# Minibinder variants against a polymer-forming cytoskeletal protein

The target was a polymer-forming cytoskeletal protein from Desulfuromonadales.

Target sequence: MGRKEKKSSPKDTSIQSGEIRAFLGEGSKFEGTLVFDDIVRMDGHFQGSVTSTDTLIAGHSAQIQADIKVGTLILSGSFKGTIEARNKVELRAPAVVEGTIQTPVLVVEEGVVLNSSITMPTGQADFAGTAGATE

Starting binder: SPVVTLRLGNIRMEVTFPGVPPGASEEELEREAVRNYIYIMFGIPPEEVPEEVVDEYLRRARQ

Modelled complex:
Amino acid sequence: MGRKEKKSSPKDTSIQSGEIRAFLGEGSKFEGTLVFDDIVRMDGHFQGSVTSTDTLIAGHSAQIQADIKVGTLILSGSFKGTIEARNKVELRAPAVVEGTIQTPVLVVEEGVVLNSSITMPTGQADFAGTAGATE
Amino acid sequence: SPVVTLRLGNIRMEVTFPGVPPGASEEELEREAVRNYIYIMFGIPPEEVPEEVVDEYLRRARQ
Repeated sequence: MGRKEKKSSPKDTSIQSGEIRAFLGEGSKFEGTLVFDDIVRMDGHFQGSVTSTDTLIAGHSAQIQADIKVGTLILSGSFKGTIEARNKVELRAPAVVEGTIQTPVLVVEEGVVLNSSITMPTGQADFAGTAGATE
Repeated sequence: SPVVTLRLGNIRMEVTFPGVPPGASEEELEREAVRNYIYIMFGIPPEEVPEEVVDEYLRRARQ
């Protein structure tokens, strides 16, 4: 079955919205700029940039390719890009993280896959992720 | 590529639709942006979002 099941629902998104989604294809996601100042949770696919003074929570099903500038990031999903957190980054299993992390505090649960460069913006000793983040 | 801006409460989201051809309706693009907003925020697949929910969020985004 190499085609999409576009007409499985008789009138679901069958108007022009359904045609737009079919044209975008399964692998095409929208690309966006997200700005907020409260706690926001993501559980889907996001590509673009995120800016917030507060917390982004990315659930285990989230797939994010972005530049993120937040107060706190709590991430259980997959991520590729850059993370700048003013307060903390917390990585929870089964997170897979690739790219760059800048944060004063990094917490990593066991089972996380972490392939990132880590910078801690302070004069204190540099600490990378925990043993649970290794291969 | 077409661009849609959604404002929902304190959240501003600008959405680009790469590869969508000319002639796609702005209304349909806005509806698709809303479905993806709901997917991003609540994890509900775009195909499962009831049309009435899309209508409600779209009305809120236009305010």

Binding was never measured; every structure and outcome here is a computational prediction.

## I40V

Binder residue I40, in the first helix, had no assignable contacts because the starting design could not be placed reliably on the target. Once I40V was in the sequence, predicted affinity was higher, making this the best design so far.

The valine nestled against target F30, M42 and F46, with backbone hydrogen bonds to D43 and G44. This hydrophobic patch probably suited a compact side chain.

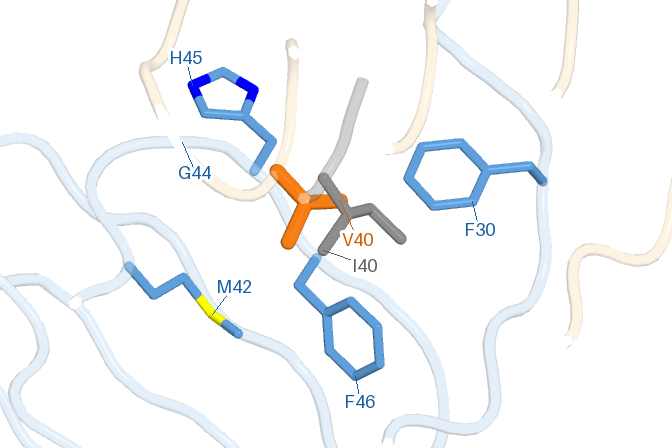
I40V beside target F30, M42 and F46, with the old side chain gray, the new one orange and target residues blue. The close-ups each come from a single predicted structure, whose polar contacts are dashed; only those that persist from model to model count as bonds in the text.

## P21W

Binder loop residue P21 had no consistent contact with the target. According to the prediction, P21W made the binder far worse at holding the target, and it was dropped.

No reliable binding arrangement remained. The contacts did not explain this, though proline's rigidity may have shaped the loop.

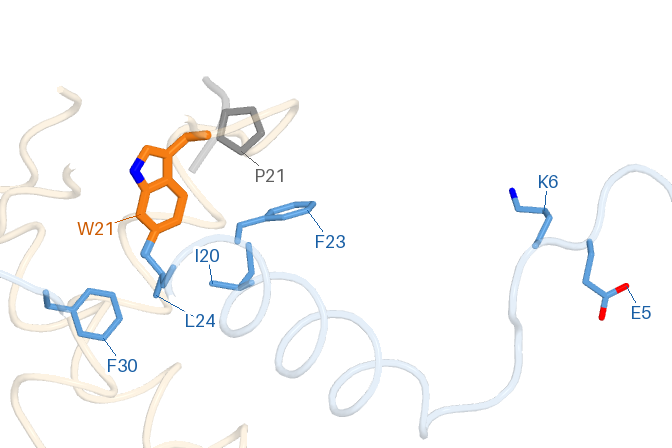
P21W with target I20, F23, L24 and F30.

## M13L + S25Q + V40E

In the binder, M13 on the second strand touched target L34 and F46, loop residue S25 had no regular partner, and V40 occupied the hydrophobic patch. With M13L + S25Q + V40E, the target was expected to be held far more weakly, so the set was discarded.

The binder's placement became uncertain. Burying a charge at position 40 was a plausible cause, but none of these mutations was tested alone.

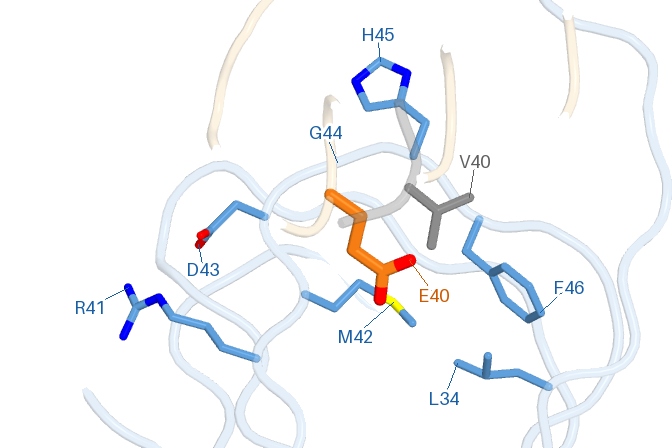
V40E superimposed on the earlier design's pose, with target L34, M42 and F46.

## Y39W

Binder helix residue Y39 lay against target H45 and hydrogen-bonded to it. In the Y39W variant, the modelled interaction was strengthened, and the mutation joined I40V in the best design so far.

Tryptophan gave up that hydrogen bond but reached both F30 and H45, suggesting that broader aromatic packing mattered more. Elsewhere, binder E28 and L29 gained contacts with target S17 and I20, while binder N10 lost its hydrogen bond to D38.

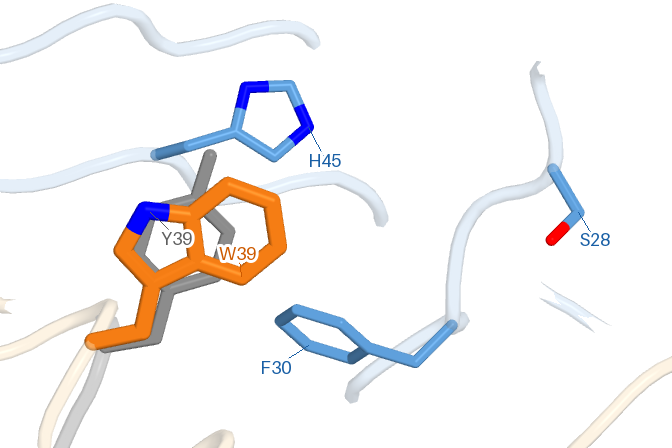
Y39W with target S28, F30 and H45.

## V40H

Binder V40 sat against target F30, M42 and F46. With V40H in the sequence, computed affinity was much lower, and valine stayed.

The model found no dependable pose. Histidine, larger and more polar, probably fitted the nonpolar patch poorly.

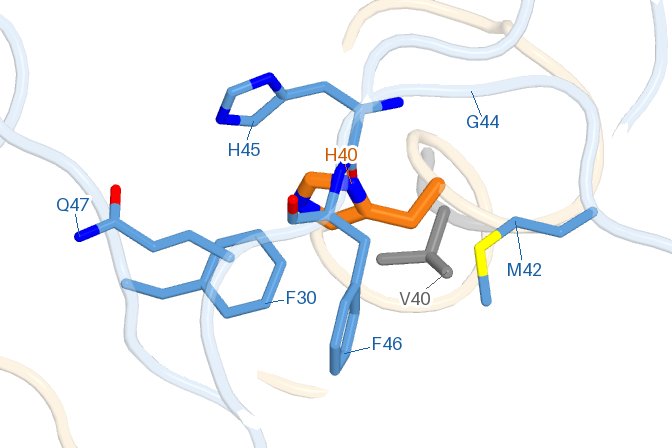
V40H overlaid on the earlier design's pose, with target F30, M42 and F46.

## P18Y

P18, on the binder's second strand, only grazed target L24, K29, F30 and E31. The prediction was that P18Y made the binder worse at holding the target, so this variant was set aside.

Tyrosine lay against K29 and E31 and formed a backbone hydrogen bond with K29. However, binder V20, E28 and L29 lost contacts with target F23, S17 and I20, which may have outweighed the local gain.

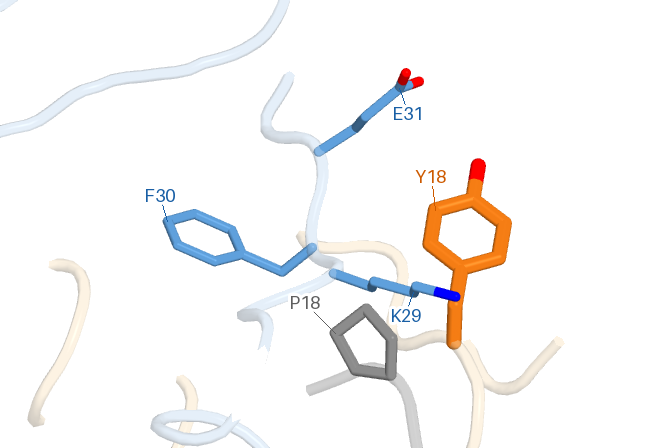
P18Y with target K29, F30 and E31.

## G23Q + A24V + E32Y

Binder loop residues G23 and A24 brushed target I15, while helix residue E32 formed a salt bridge with target R21. Had G23Q + A24V + E32Y been adopted, the predicted hold on the target would have been far weaker.

Neither new loop residue made a lasting contact. Y32 touched target I20 and L24 without the salt bridge, and binder V20, E28 and L29 lost contacts. Removing the carboxylate may have hurt, but so might changing the loop.

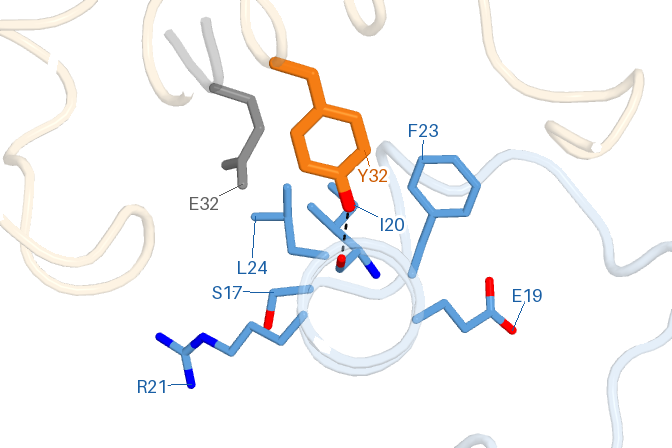
E32Y with target I20, R21 and L24.

## E14S + E32R + W39Y

Binder strand residue E14 paired through its backbone with target T33, E32 formed the salt bridge to R21, and W39 covered F30 and H45. In the E14S + E32R + W39Y variant, the computed interaction was greatly weakened, and the set was rejected.

The binder could no longer be placed with confidence. Undoing Y39W and putting a positive charge near target R21 could both have contributed.

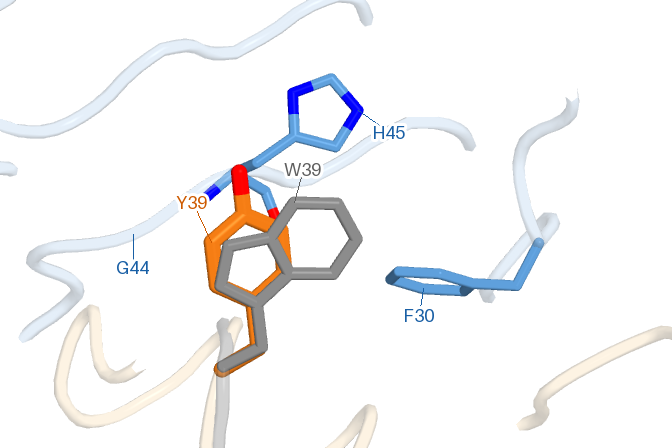
W39Y mapped onto the earlier design's pose, with target F30, G44 and H45.

## N10V

Binder loop residue N10 made only glancing contact with target V35 through D38. Once N10V was introduced, predicted affinity was much lower, so asparagine remained.

Valine rested against D38, while binder E28, L29 and E32 lost interactions, including the R21 salt bridge. A nonpolar group probably suited this acidic loop poorly, though that did not readily explain the distant losses.

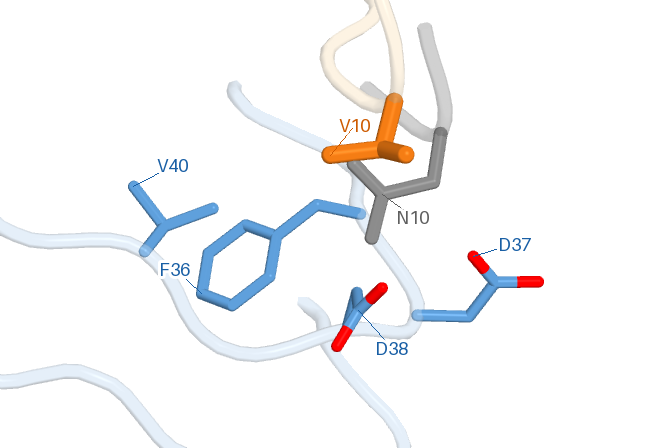
N10V with target F36, D37 and D38.

## P18Y + N36A + M41F

Binder P18 skimmed target L24 and K29 through E31. In the helix, N36 touched target F30, and M41 touched target L34 and V40 while bonding to the D43 backbone. According to the prediction, P18Y + N36A + M41F made the binder far better at holding the target, and all three entered the best design so far.

Y18 again paired with K29, A36 still touched F30, and F41 added target M42 to methionine's contacts. Binder F17 gained target F23 and F30, and N10 regained its D38 bond, although M13, V20 and E28 lost contacts.

A smaller, nonpolar residue at 36 and a ring at 41 may have improved hydrophobic packing. Since P18Y alone had been unfavorable, the gain probably needed one or both helix mutations, but their shares were unresolved.

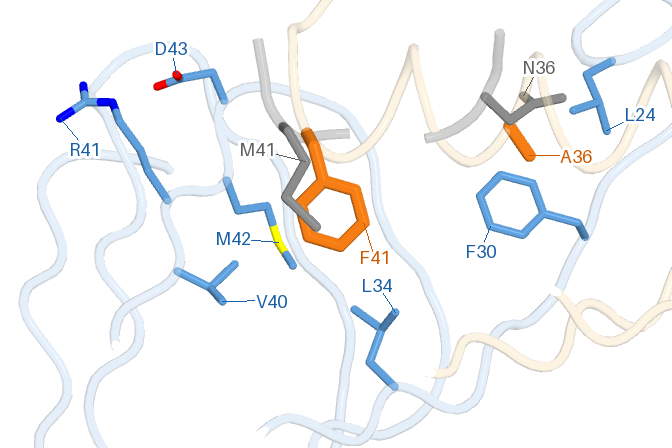
M41F and N36A with target F30, L34, V40 and M42.

## I11W + R35L + F41H

Binder strand residue I11 contacted target V40, helix residue R35 touched A22, and F41 lay against target L34, V40 and M42. With I11W + R35L + F41H, the target was predicted to be held far more weakly, and the variant went no further.

No trustworthy pose emerged. Crowding at 11 or polarity at 41 could have been responsible, and an effect of R35L could not be excluded.

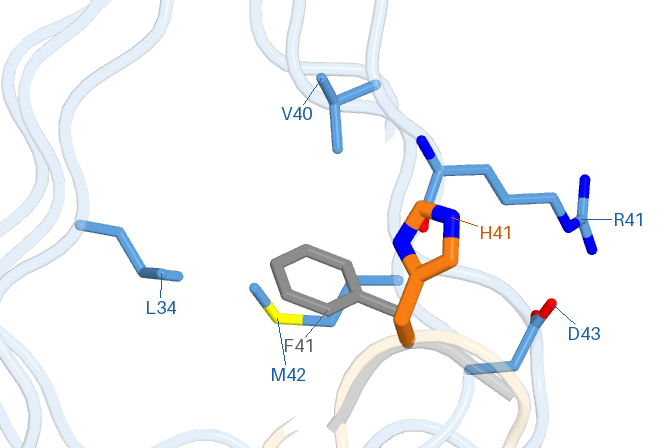
F41H placed on the earlier design's pose, with target L34, V40 and M42.

## V15Q + E32R + W39Y

Binder strand residue V15 touched target F30, and W39 touched L24, F30 and H45. Binder E32 now lay along target A22 through L24, hydrogen-bonding to the F23 and L24 backbone. In the V15Q + E32R + W39Y variant, the modelled interaction was sharply weakened, leaving the best design so far unchanged.

Q15 still reached F30, but R32 bonded to target S28 instead, and Y39 retained only H45. Binder M13 gained packing, while F17 lost F23 and L24. Disengagement from that target loop was a likely cost, attributable to no single mutation.

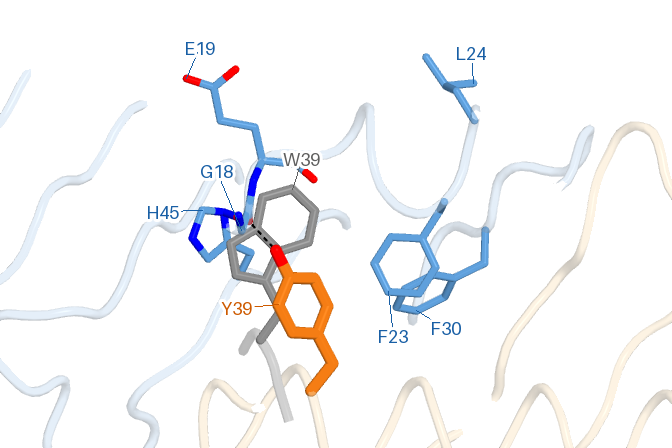
W39Y with target L24, F30 and H45.

## R35F + V40L + F41V

In the binder helix, R35 touched target A22, while V40 and F41 covered the hydrophobic surface around target M42. Once R35F + V40L + F41V was in the sequence, expected affinity was far lower, and the set was dropped.

F35 met target R21, L40 traded F30 for L34, and V41 scarcely reached the target. Valine was probably too short at 41, although the other mutations may also have disturbed the fit.

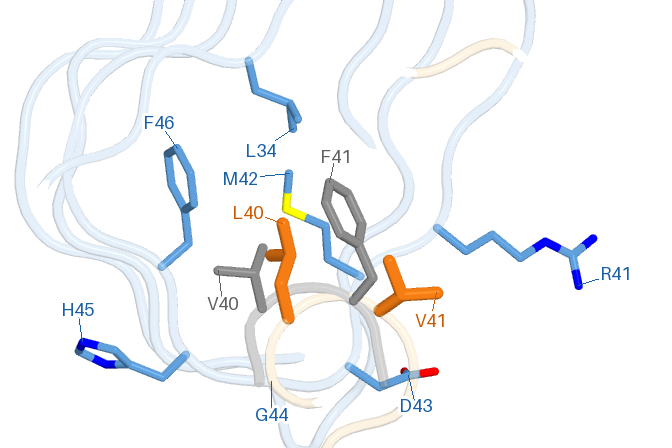
V40L and F41V with target L34, M42 and F46.

## F41W

Binder F41 fitted against target L34, V40 and M42. In the prediction, F41W made the binder much worse at holding the target, so phenylalanine stayed.

Tryptophan kept those contacts and the D43 backbone bond, and added target F36 and R41. The contacts thus offered no explanation; the larger ring may have strained the fit.

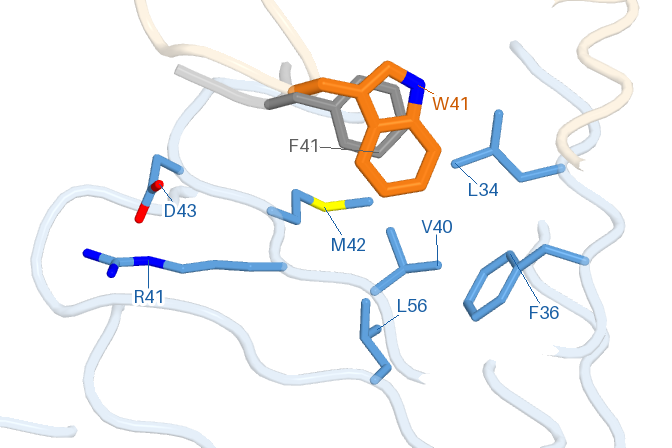
F41W with target L34, F36, V40, R41 and M42.

## E47S

Binder loop residue E47 lightly touched target A22 and L24. With E47S, the target was expected to be held about equally tightly, and the mutation was not carried forward.

Serine only brushed A22, suggesting that this peripheral position contributed little.

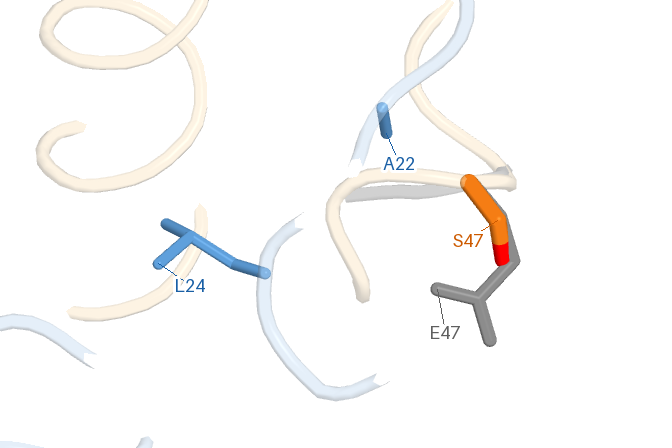
E47S with target A22 and L24.

## E32R

Binder E32 lay along target A22 through L24 and hydrogen-bonded to the F23 and L24 backbone. In the E32R variant, the predicted interaction was greatly weakened, and glutamate was retained.

Arginine bonded only to L24, and binder F17 and V20 lost packing against the same loop. Glutamate can accept hydrogen bonds from backbone amides, which arginine's side chain cannot, so it probably helped hold this loop in place.

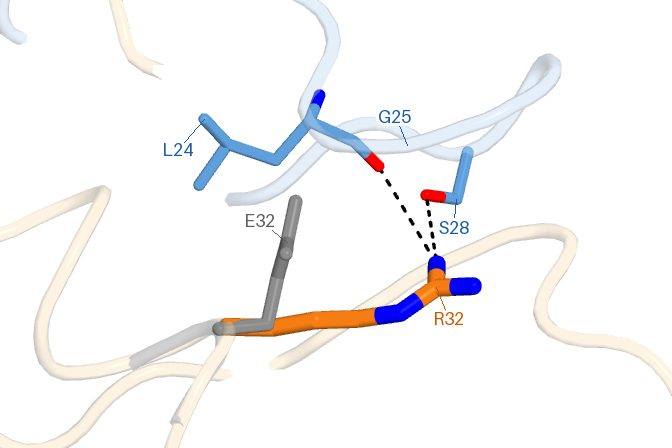
E32R with target L24, G25 and S28, the old binder overlaid on the new pose.

## P18Y + N36A + Y39W + I40V + M41F

The best design overall carried these mutations and was predicted to bind far better than the start, with a confidently modelled interface.

Final binder: SPVVTLRLGNIRMEVTFYGVPPGASEEELEREAVRAYIWVFFGIPPEEVPEEVVDEYLRRARQ

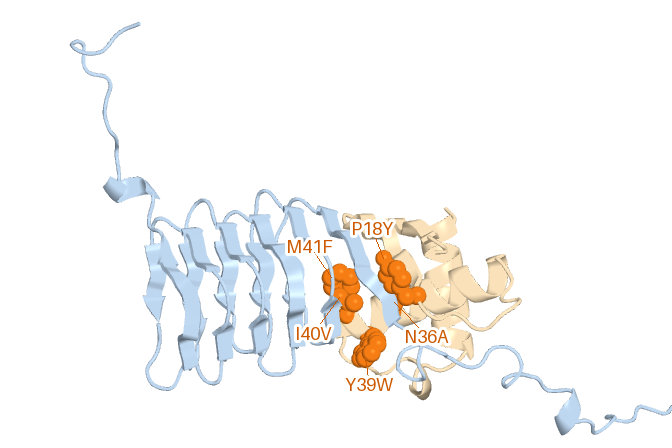
The final complex, with the target pale blue, the binder pale orange and side chains that differ from the start as orange spheres.

## What this target wants from a binder

The predictions favored a binder strand paired along the target's edge, with the backbones of R12, E14, T16 and Y18 bonding to target V35, T33, E31 and K29. Between them, nonpolar I11, M13, V15 and F17 covered target V40, L34, F30 and the F23–L24 loop. Y18 was favored only alongside A36 and F41.

On the binder helix, the preferred side chains were hydrophobic and closely matched in size: tryptophan at 39 over target F30 and H45, and compact valine at 40 against F30, M42 and F46. The best combination also placed alanine at 36 beside F30, and phenylalanine at 41 against target L34, V40 and M42. At the margins, the predictions favored glutamate at 32 for the target's F23–L24 backbone, asparagine at 10 beside target D38, and proline at 21.

They argued against charged or polar residues at binder position 40, extra bulk at 40 or 41, arginine at 32, valine at 10 and tryptophan at 21. Added local contacts did not ensure better predicted binding, and several weaker variants lost contact with the target loop spanning S17 to L24.